Target, a chagasin-domain protein (proteinase inhibitor I42) from Methylococcaceae: MRLSENDSGKTVEINASNELELILPGKSTTGYVWEVSSLDLNILELSETRFIASDKAIGAGGIEIIKLHPIATGKSKVKLIFHKPFEKNELPLKTFEVTVIIKETVMNK

Starting binder, a nanobody: EVQLVESGGGLVQAGESLRLSCAASGSKISHFTAGWYRQPPGKQREGVAAIASNDLTFYAESVKGRFAISKANAKNTVYLQMNSLRPEDTAVYYCKVRFLEDEYWGQGTQVTVSS

The predicted pose of the binder on its target:
Amino acid sequence: MRLSENDSGKTVEINASNELELILPGKSTTGYVWEVSSLDLNILELSETRFIASDKAIGAGGIEIIKLHPIATGKSKVKLIFHKPFEKNELPLKTFEVTVIIKETVMNK
Amino acid sequence: EVQLVESGGGLVQAGESLRLSCAASGSKISHFTAGWYRQPPGKQREGVAAIASNDLTFYAESVKGRFAISKANAKNTVYLQMNSLRPEDTAVYYCKVRFLEDEYWGQGTQVTVSS
Repeated sequence: MRLSENDSGKTVEINASNELELILPGKSTTGYVWEVSSLDLNILELSETRFIASDKAIGAGGIEIIKLHPIATGKSKVKLIFHKPFEKNELPLKTFEVTVIIKETVMNK
Repeated sequence: EVQLVESGGGLVQAGESLRLSCAASGSKISHFTAGWYRQPPGKQREGVAAIASNDLTFYAESVKGRFAISKANAKNTVYLQMNSLRPEDTAVYYCKVRFLEDEYWGQGTQVTVSS
């Protein structure tokens, strides 16, 4: 299942065999990065993070991709913050959150 | 528990280079945002460089073009290459990693740059 920034605040349901991809706009030259701030590690694991630049120009934007892999059935809140890595006690510039319900794959007999 | 061990500090002349290493144990560095901070004599600790889990790098303005952060996930180690060192770079340098709400710090390594 693939989600974008506009999906923030939703509850989504996936099978334990599916991955969740978060595709969020990023700005590598601004000093901001998306980081996972809350995740139930009994339910989901962070499998990959990537940044894909849209252009090679100075100040180019791009896409941050965060992949989450289900490891058990259950419910996890997933929260991300868009912030500068060095700053302490600062409010993030943006946030993203979803509630993920992981169900077992139903098998046909 | 995550543990960080820094090495590579020392006394150098202005214009010389040093490479700091931060070896992590107890968890995989690839999941963390890792960084280097420094505390100059009589000043507050300040951020120097960071590398995110997606390999994006970030630098304090005072070190851009002179310092380079990198990581070797296979060695569970973060590096700081410090070139063109200046006396004002004199500080205790700390490695830090963060995952979710947890932060872990190394013990610090002294870097002294004489003029």

The site spans the target's strands V33–S38 and L46–F51 and nearby loops bearing L41, P85 and F86. At the start, binder T33 and R98 engage target E35, binder S53 and N54 hydrogen-bond to target T49, binder F58 lies against target P85 and F86, and binder F99 and L100 reach target L41.

Nothing here is measured in a lab: a predictive model supplies every structure and every outcome. Numbering is sequential along each chain, with no antibody scheme. Each candidate edits the parent, the best binder so far, and replaces it only by doing better.

Would ordering T33Y with N54D give me a better predicted binder than I have now?

Prediction: No, a far worse one. The parent's T33 in CDR1 hydrogen-bonds to target E35, and its N54 in CDR2 to target T49 and E64. The candidate has no reliable pose. Aspartate may repel target E64, or tyrosine may crowd the strand.

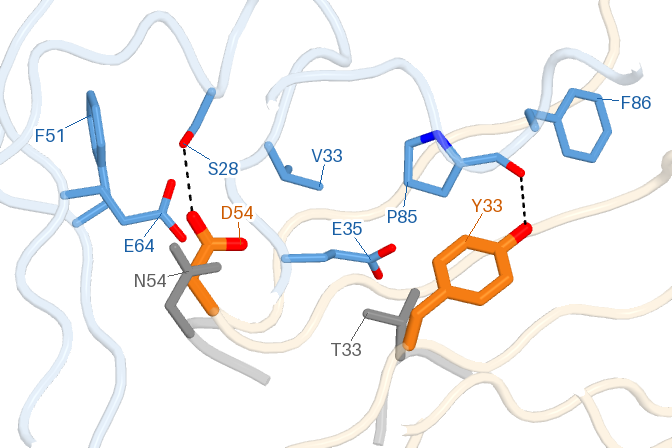
T33Y and N54D near target E35, F51 and E64, with old side chains gray, new ones orange and target residues blue. In every panel, a dashed line is a polar contact in that particular model; the text goes by what most predictions agree on, which may be fewer bonds.

I need a binder predicted to be at least as good as the parent. Does N54V with F58Y clear that bar?

Prediction: No, it falls short. Valine cannot keep binder N54's hydrogen bond to target E64, and tyrosine adds a hydroxyl where CDR2's F58 meets target G31–V33, P85 and F86. With placement uncertain, either edit could be responsible.

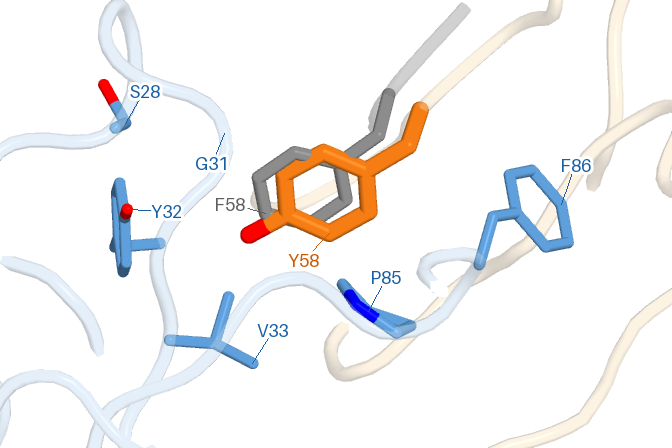
F58Y beside target G31, Y32, V33, P85 and F86.

What is the expected binding outcome of T33E with R98Y?

Prediction: Improved binding. CDR3's position 98 trades a salt bridge with target E35 for aromatic packing on target E35, S37 and I81. Binder E33 hydrogen-bonds to target H83 and rests against P85, while binder S53 gains hydrogen bonds to target E35. These gains seem to outweigh placing two glutamates close together. Both edits carry forward and share the credit.

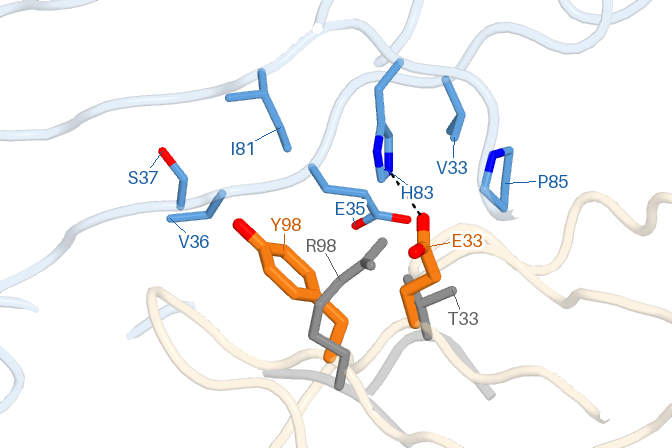
T33E and R98Y among target E35, S37, I81, H83 and P85.

Should S30D with L100W be considered a predicted downgrade from the parent?

Prediction: Yes, a large downgrade. Binder S30 in CDR1 only grazes target L46, whereas L100 in CDR3 nestles against target V36, L39 and L41. Tryptophan may be too bulky there, though no dependable pose emerges and the new aspartate could also matter.

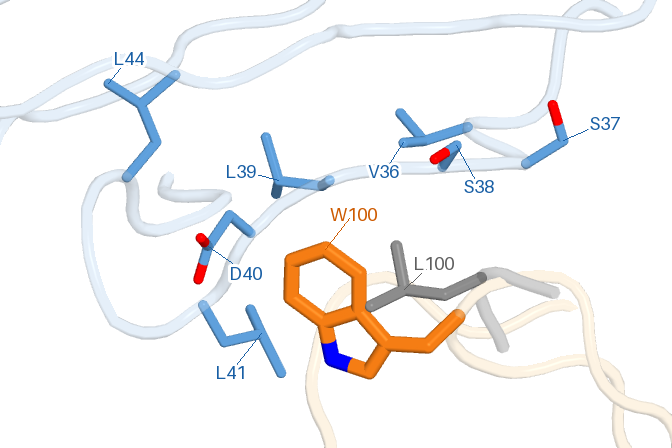
L100W, laid onto the parent's pose, near target V36, L39 and L41.

Is S30L with Y59V expected to be favourable or unfavourable for binding?

Prediction: Strongly unfavourable. Both binder residues are peripheral, S30 brushing target L46 and CDR2's Y59 brushing target F86. Such light contacts do not explain why the model can no longer place the binder.

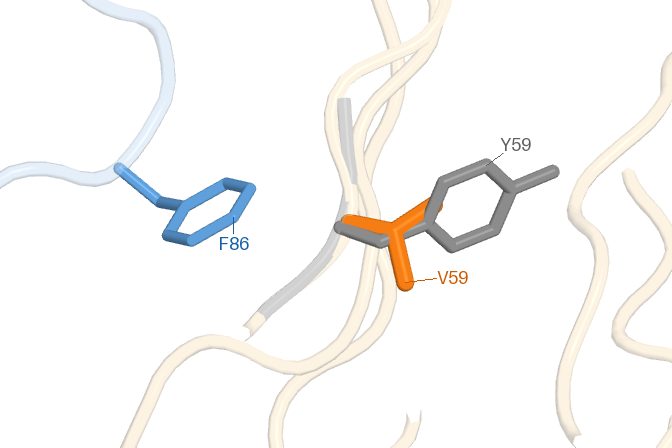
Y59V, laid onto the parent's pose, beside target F86.

Would E33M with L100I be a predicted gain or loss for binding?

Prediction: A large loss. Methionine removes the like charge beside target E35, but also the carboxylate that bonds to target H83. Isoleucine branches closer to the backbone than leucine and may fit target V36, L39 and L41 less well. No trustworthy pose helps separate the effects.

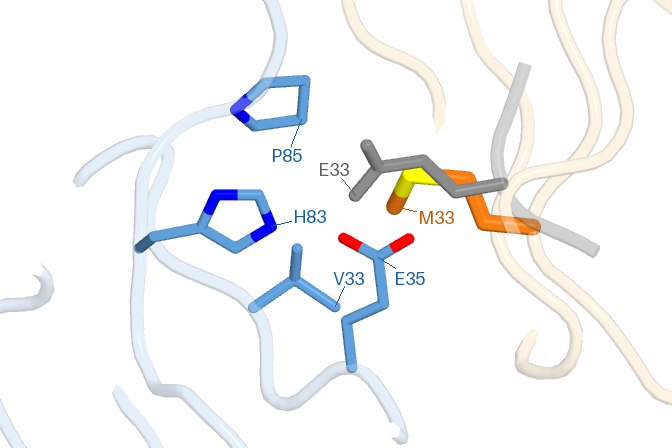
E33M near target V33, E35, H83 and P85.

Would ordering F99L with L100D give me a better predicted binder?

Prediction: No, a much worse one, without a settled pose. Binder F99 makes only glancing contact with target L41. The likelier problem is the aspartate, which puts a charge where binder L100 meets hydrophobic target V36, L39 and L41.

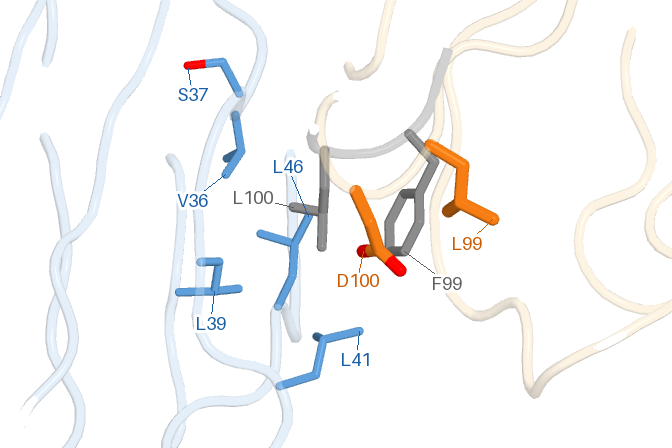
F99L and L100D, laid onto the parent's pose, near target V36, L39 and L41.

Is E33T with L56M predicted to at least match the parent?

Prediction: No, it falls far short, and its placement is unresolved. Restoring threonine probably leaves binder position 33 too short to reach target H83. In CDR2, a more flexible methionine replaces the leucine lying on target S28 and F51, which may add to the cost.

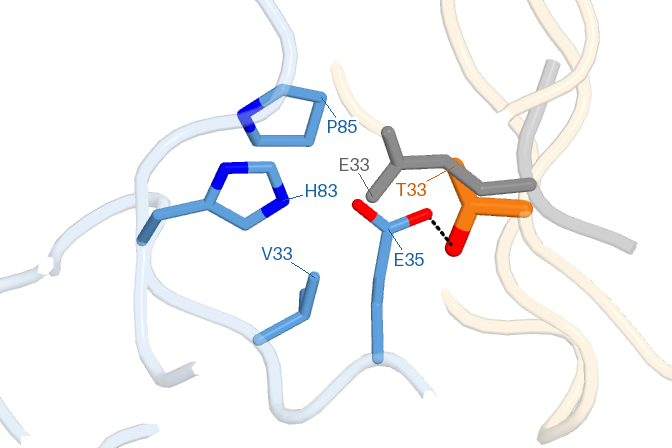
E33T near target V33, E35, H83 and P85.

How would you characterise the expected binding outcome of L56Y with F99Y?

Prediction: Impaired binding. The binder adopts a different pose. Its position 56 leaves target S28 and F51 for T95, and position 99 goes from skimming target L41 to no lasting contact. The larger, more polar tyrosines may suit the original site poorly.

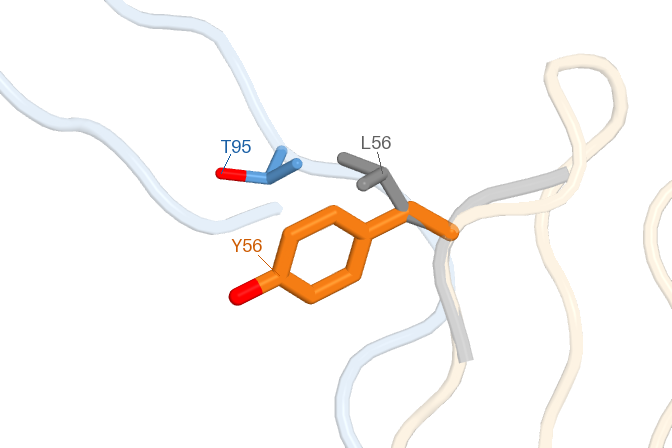
L56Y by target T95, with the parent laid onto the candidate's pose.

We would like to know whether S53N with Y98R is a predicted downgrade.

Prediction: Yes, a severe one, with no convincing pose. Binder S53 in CDR2 hydrogen-bonds to target E35 and T49 in a space that asparagine may overfill. Arginine could restore the salt bridge to target E35, but gives up the ring that covers target S37 and I81.

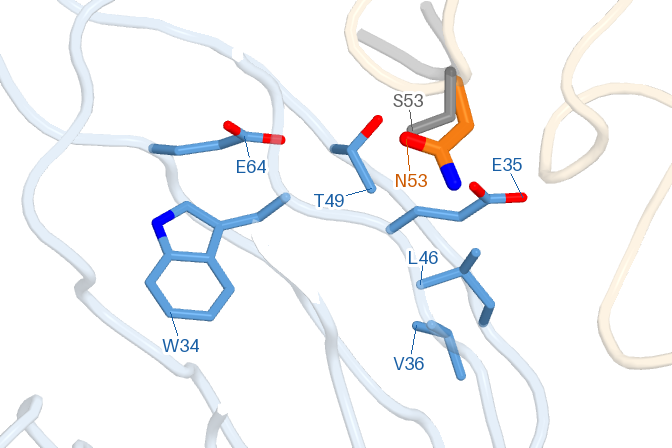
S53N among target W34, E35, L46 and T49.

Is K28E with K96F predicted to be favourable or unfavourable?

Prediction: Very unfavourable. Binder position 28 in CDR1 has no stable target contact before or after. The parent's K96, at the base of CDR3, just reaches target P85, while F96 meets target L93 in a changed pose. Losing two positive charges may matter, but the contacts leave the cause open.

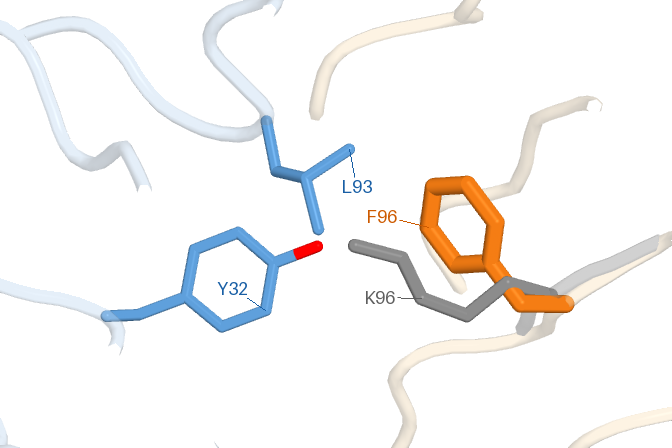
K96F near target Y32 and L93, with the parent laid onto the candidate's pose.

Would K28H alone be an expected gain or loss?

Prediction: A large loss, leaving the binder without a clear placement. The parent's K28 holds no persistent contact with the target, so the interface does not explain this. An effect on charge or CDR1 shape is possible.

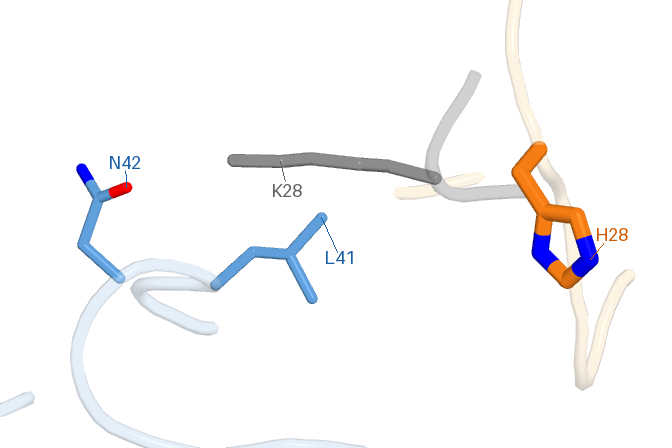
K28H, laid onto the parent's pose, near target L41 and N42.

Would ordering S30G with F58V give me a better predicted binder?

Prediction: No, a far worse one. Valine probably cannot cover target G31, V33 and P85 as the ring of binder F58 does. Glycine gives up only a faint contact with target L46 but may loosen CDR1. The pose is too uncertain to check either idea.

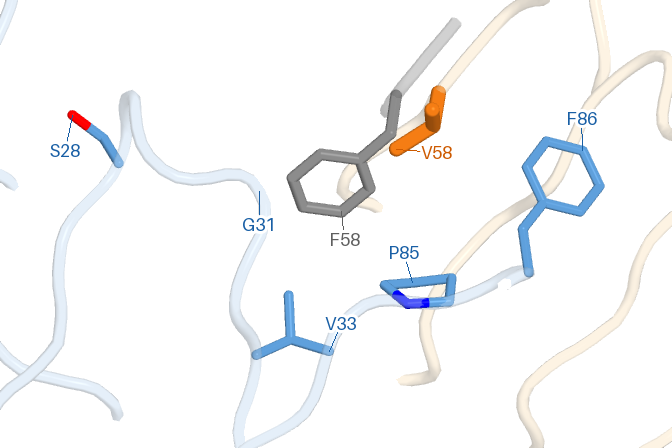
F58V beside target G31, V33, P85 and F86.

Does L100G with E101V clear the parent's bar for predicted binding?

Prediction: No, it misses by a wide margin, with no firm pose. Glycine removes the side chain that meets target V36, L39 and L41. Binder E101 pairs backbone to backbone with target S37 and hydrogen-bonds to S38, and valine's side chain offers no such polar bond. Both edits may weaken CDR3's hold.

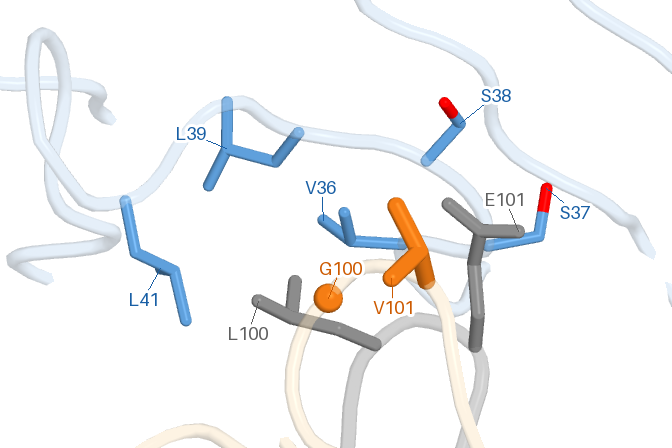
L100G and E101V along target V36–L39 and L41.

What binding outcome is expected from E101D with D102N?

Prediction: Improved binding. The shorter binder D101 sits against target S37, without the hydrogen bonds E101 makes to target S37 and S38. Binder position 102 stays clear of the target either way. These contacts do not explain the gain, though removing a negative charge from CDR3 might help. Both edits enter the parent.

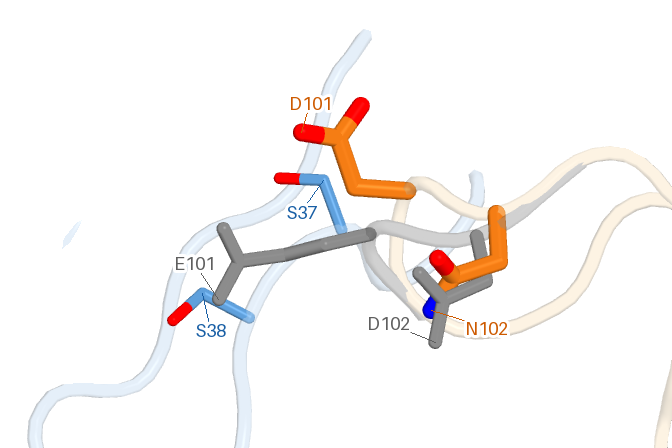
E101D and D102N near target S37 and S38.

Should S53I with F99L be considered a predicted downgrade?

Prediction: Yes, a large one. Binder I53 keeps its backbone hydrogen bonds to target E35 and T49 and adds packing on L46, but loses serine's hydroxyl bond to E35. Binder L99 loses the light touch on target L41. CDR1 also sheds contacts, including those this parent's K28 makes with target L41 and N42. A small polar residue seems preferable at 53, although the edits are not separated.

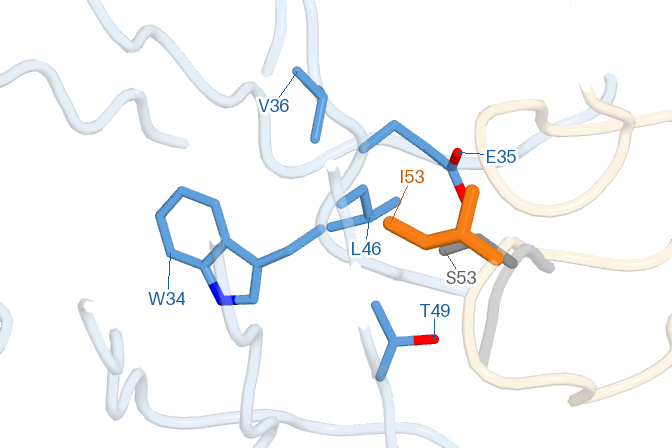
S53I among target W34, E35, L46 and T49.

Is E33A expected to be favourable or unfavourable for binding?

Prediction: Unfavourable. Alanine scarcely reaches target E35 and loses the H83 hydrogen bond and P85 packing. Binder A50 and F58 also come away from target P85. This single edit suggests that glutamate's contacts are worth more than relief from charge repulsion.

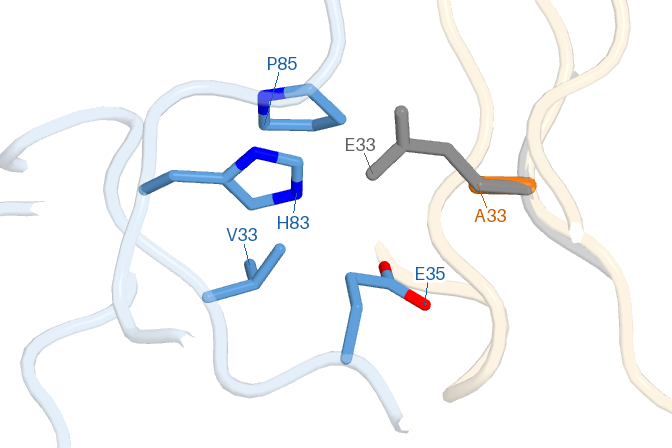
E33A near target V33, E35, H83 and P85.

Would D101L be a predicted gain or loss?

Prediction: A large loss. Leucine lies against target S37 just as aspartate does, but binder K28 leaves target L41 and N42, and binder H31 leaves target E48. Position 101 may need a polar side chain beside the target's serines, though its own contact does not account for the drop.

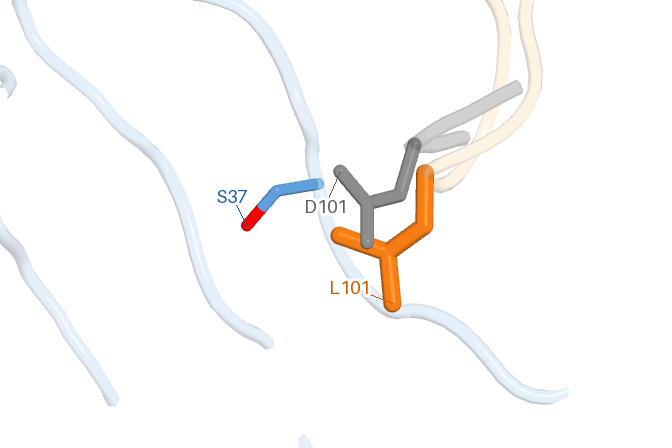
D101L beside target S37.

Would ordering E103D give me a better predicted binder than I have now?

Prediction: Yes, a better one. Neither acid at this CDR3 position keeps contact with the target, so the effect appears indirect. Binder H31 gains a hydrogen bond to target T49, binder F32 packs on target L46, and binder S53 bonds to the backbone of target W34. Binder K28's contacts and H31's bond to target S47 are lost. The edit is kept.

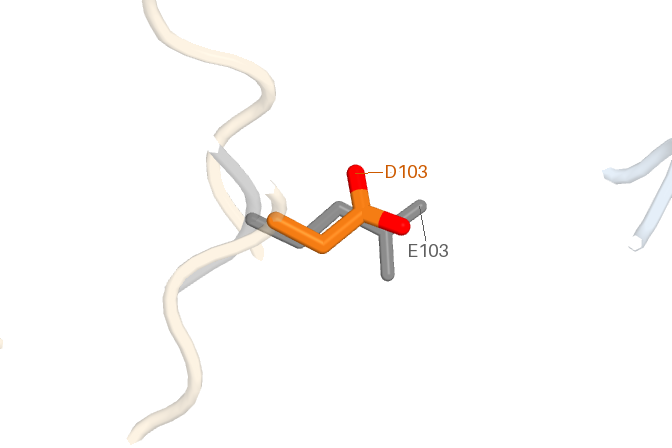
E103D, with no target residue close enough to be drawn.

The best design carries T33E, R98Y, E101D, D102N and E103D. It has a confidently modelled interface and is predicted to bind far better than the start.

Final binder: EVQLVESGGGLVQAGESLRLSCAASGSKISHFEAGWYRQPPGKQREGVAAIASNDLTFYAESVKGRFAISKANAKNTVYLQMNSLRPEDTAVYYCKVYFLDNDYWGQGTQVTVSS

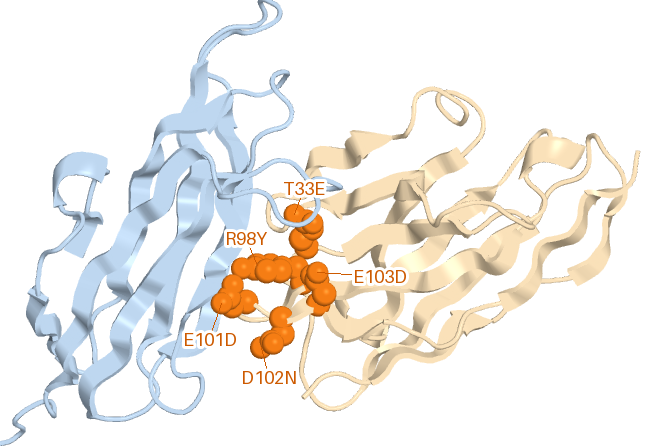
The final complex, with the target pale blue, the binder pale orange and side chains that differ from the start as orange spheres.

Around target E35, the predictions favour a glutamate at binder 33 reaching target H83 and P85, a tyrosine at 98 covering target E35, S37 and I81, and a serine at 53 bonding to target W34, E35 and T49. Binder H31 and F32 settle on target L46, and binder N54 donates a hydrogen bond to target E64. The nonpolar patches appear to want phenylalanine at binder 58 for target V33 and P85, leucine at 56 for target F51, and leucine at 100 for target L39 and L41. Beside target S37, they favour aspartate at binder 101, followed by N102 and D103, which lie off the interface.

On these predictions, avoid shrinking binder 33 to alanine, making 101 hydrophobic or replacing K28, even when it shows no contact. Enlarging 53 and changing the size, shape or charge of 100 also look risky, though that evidence comes only from paired edits.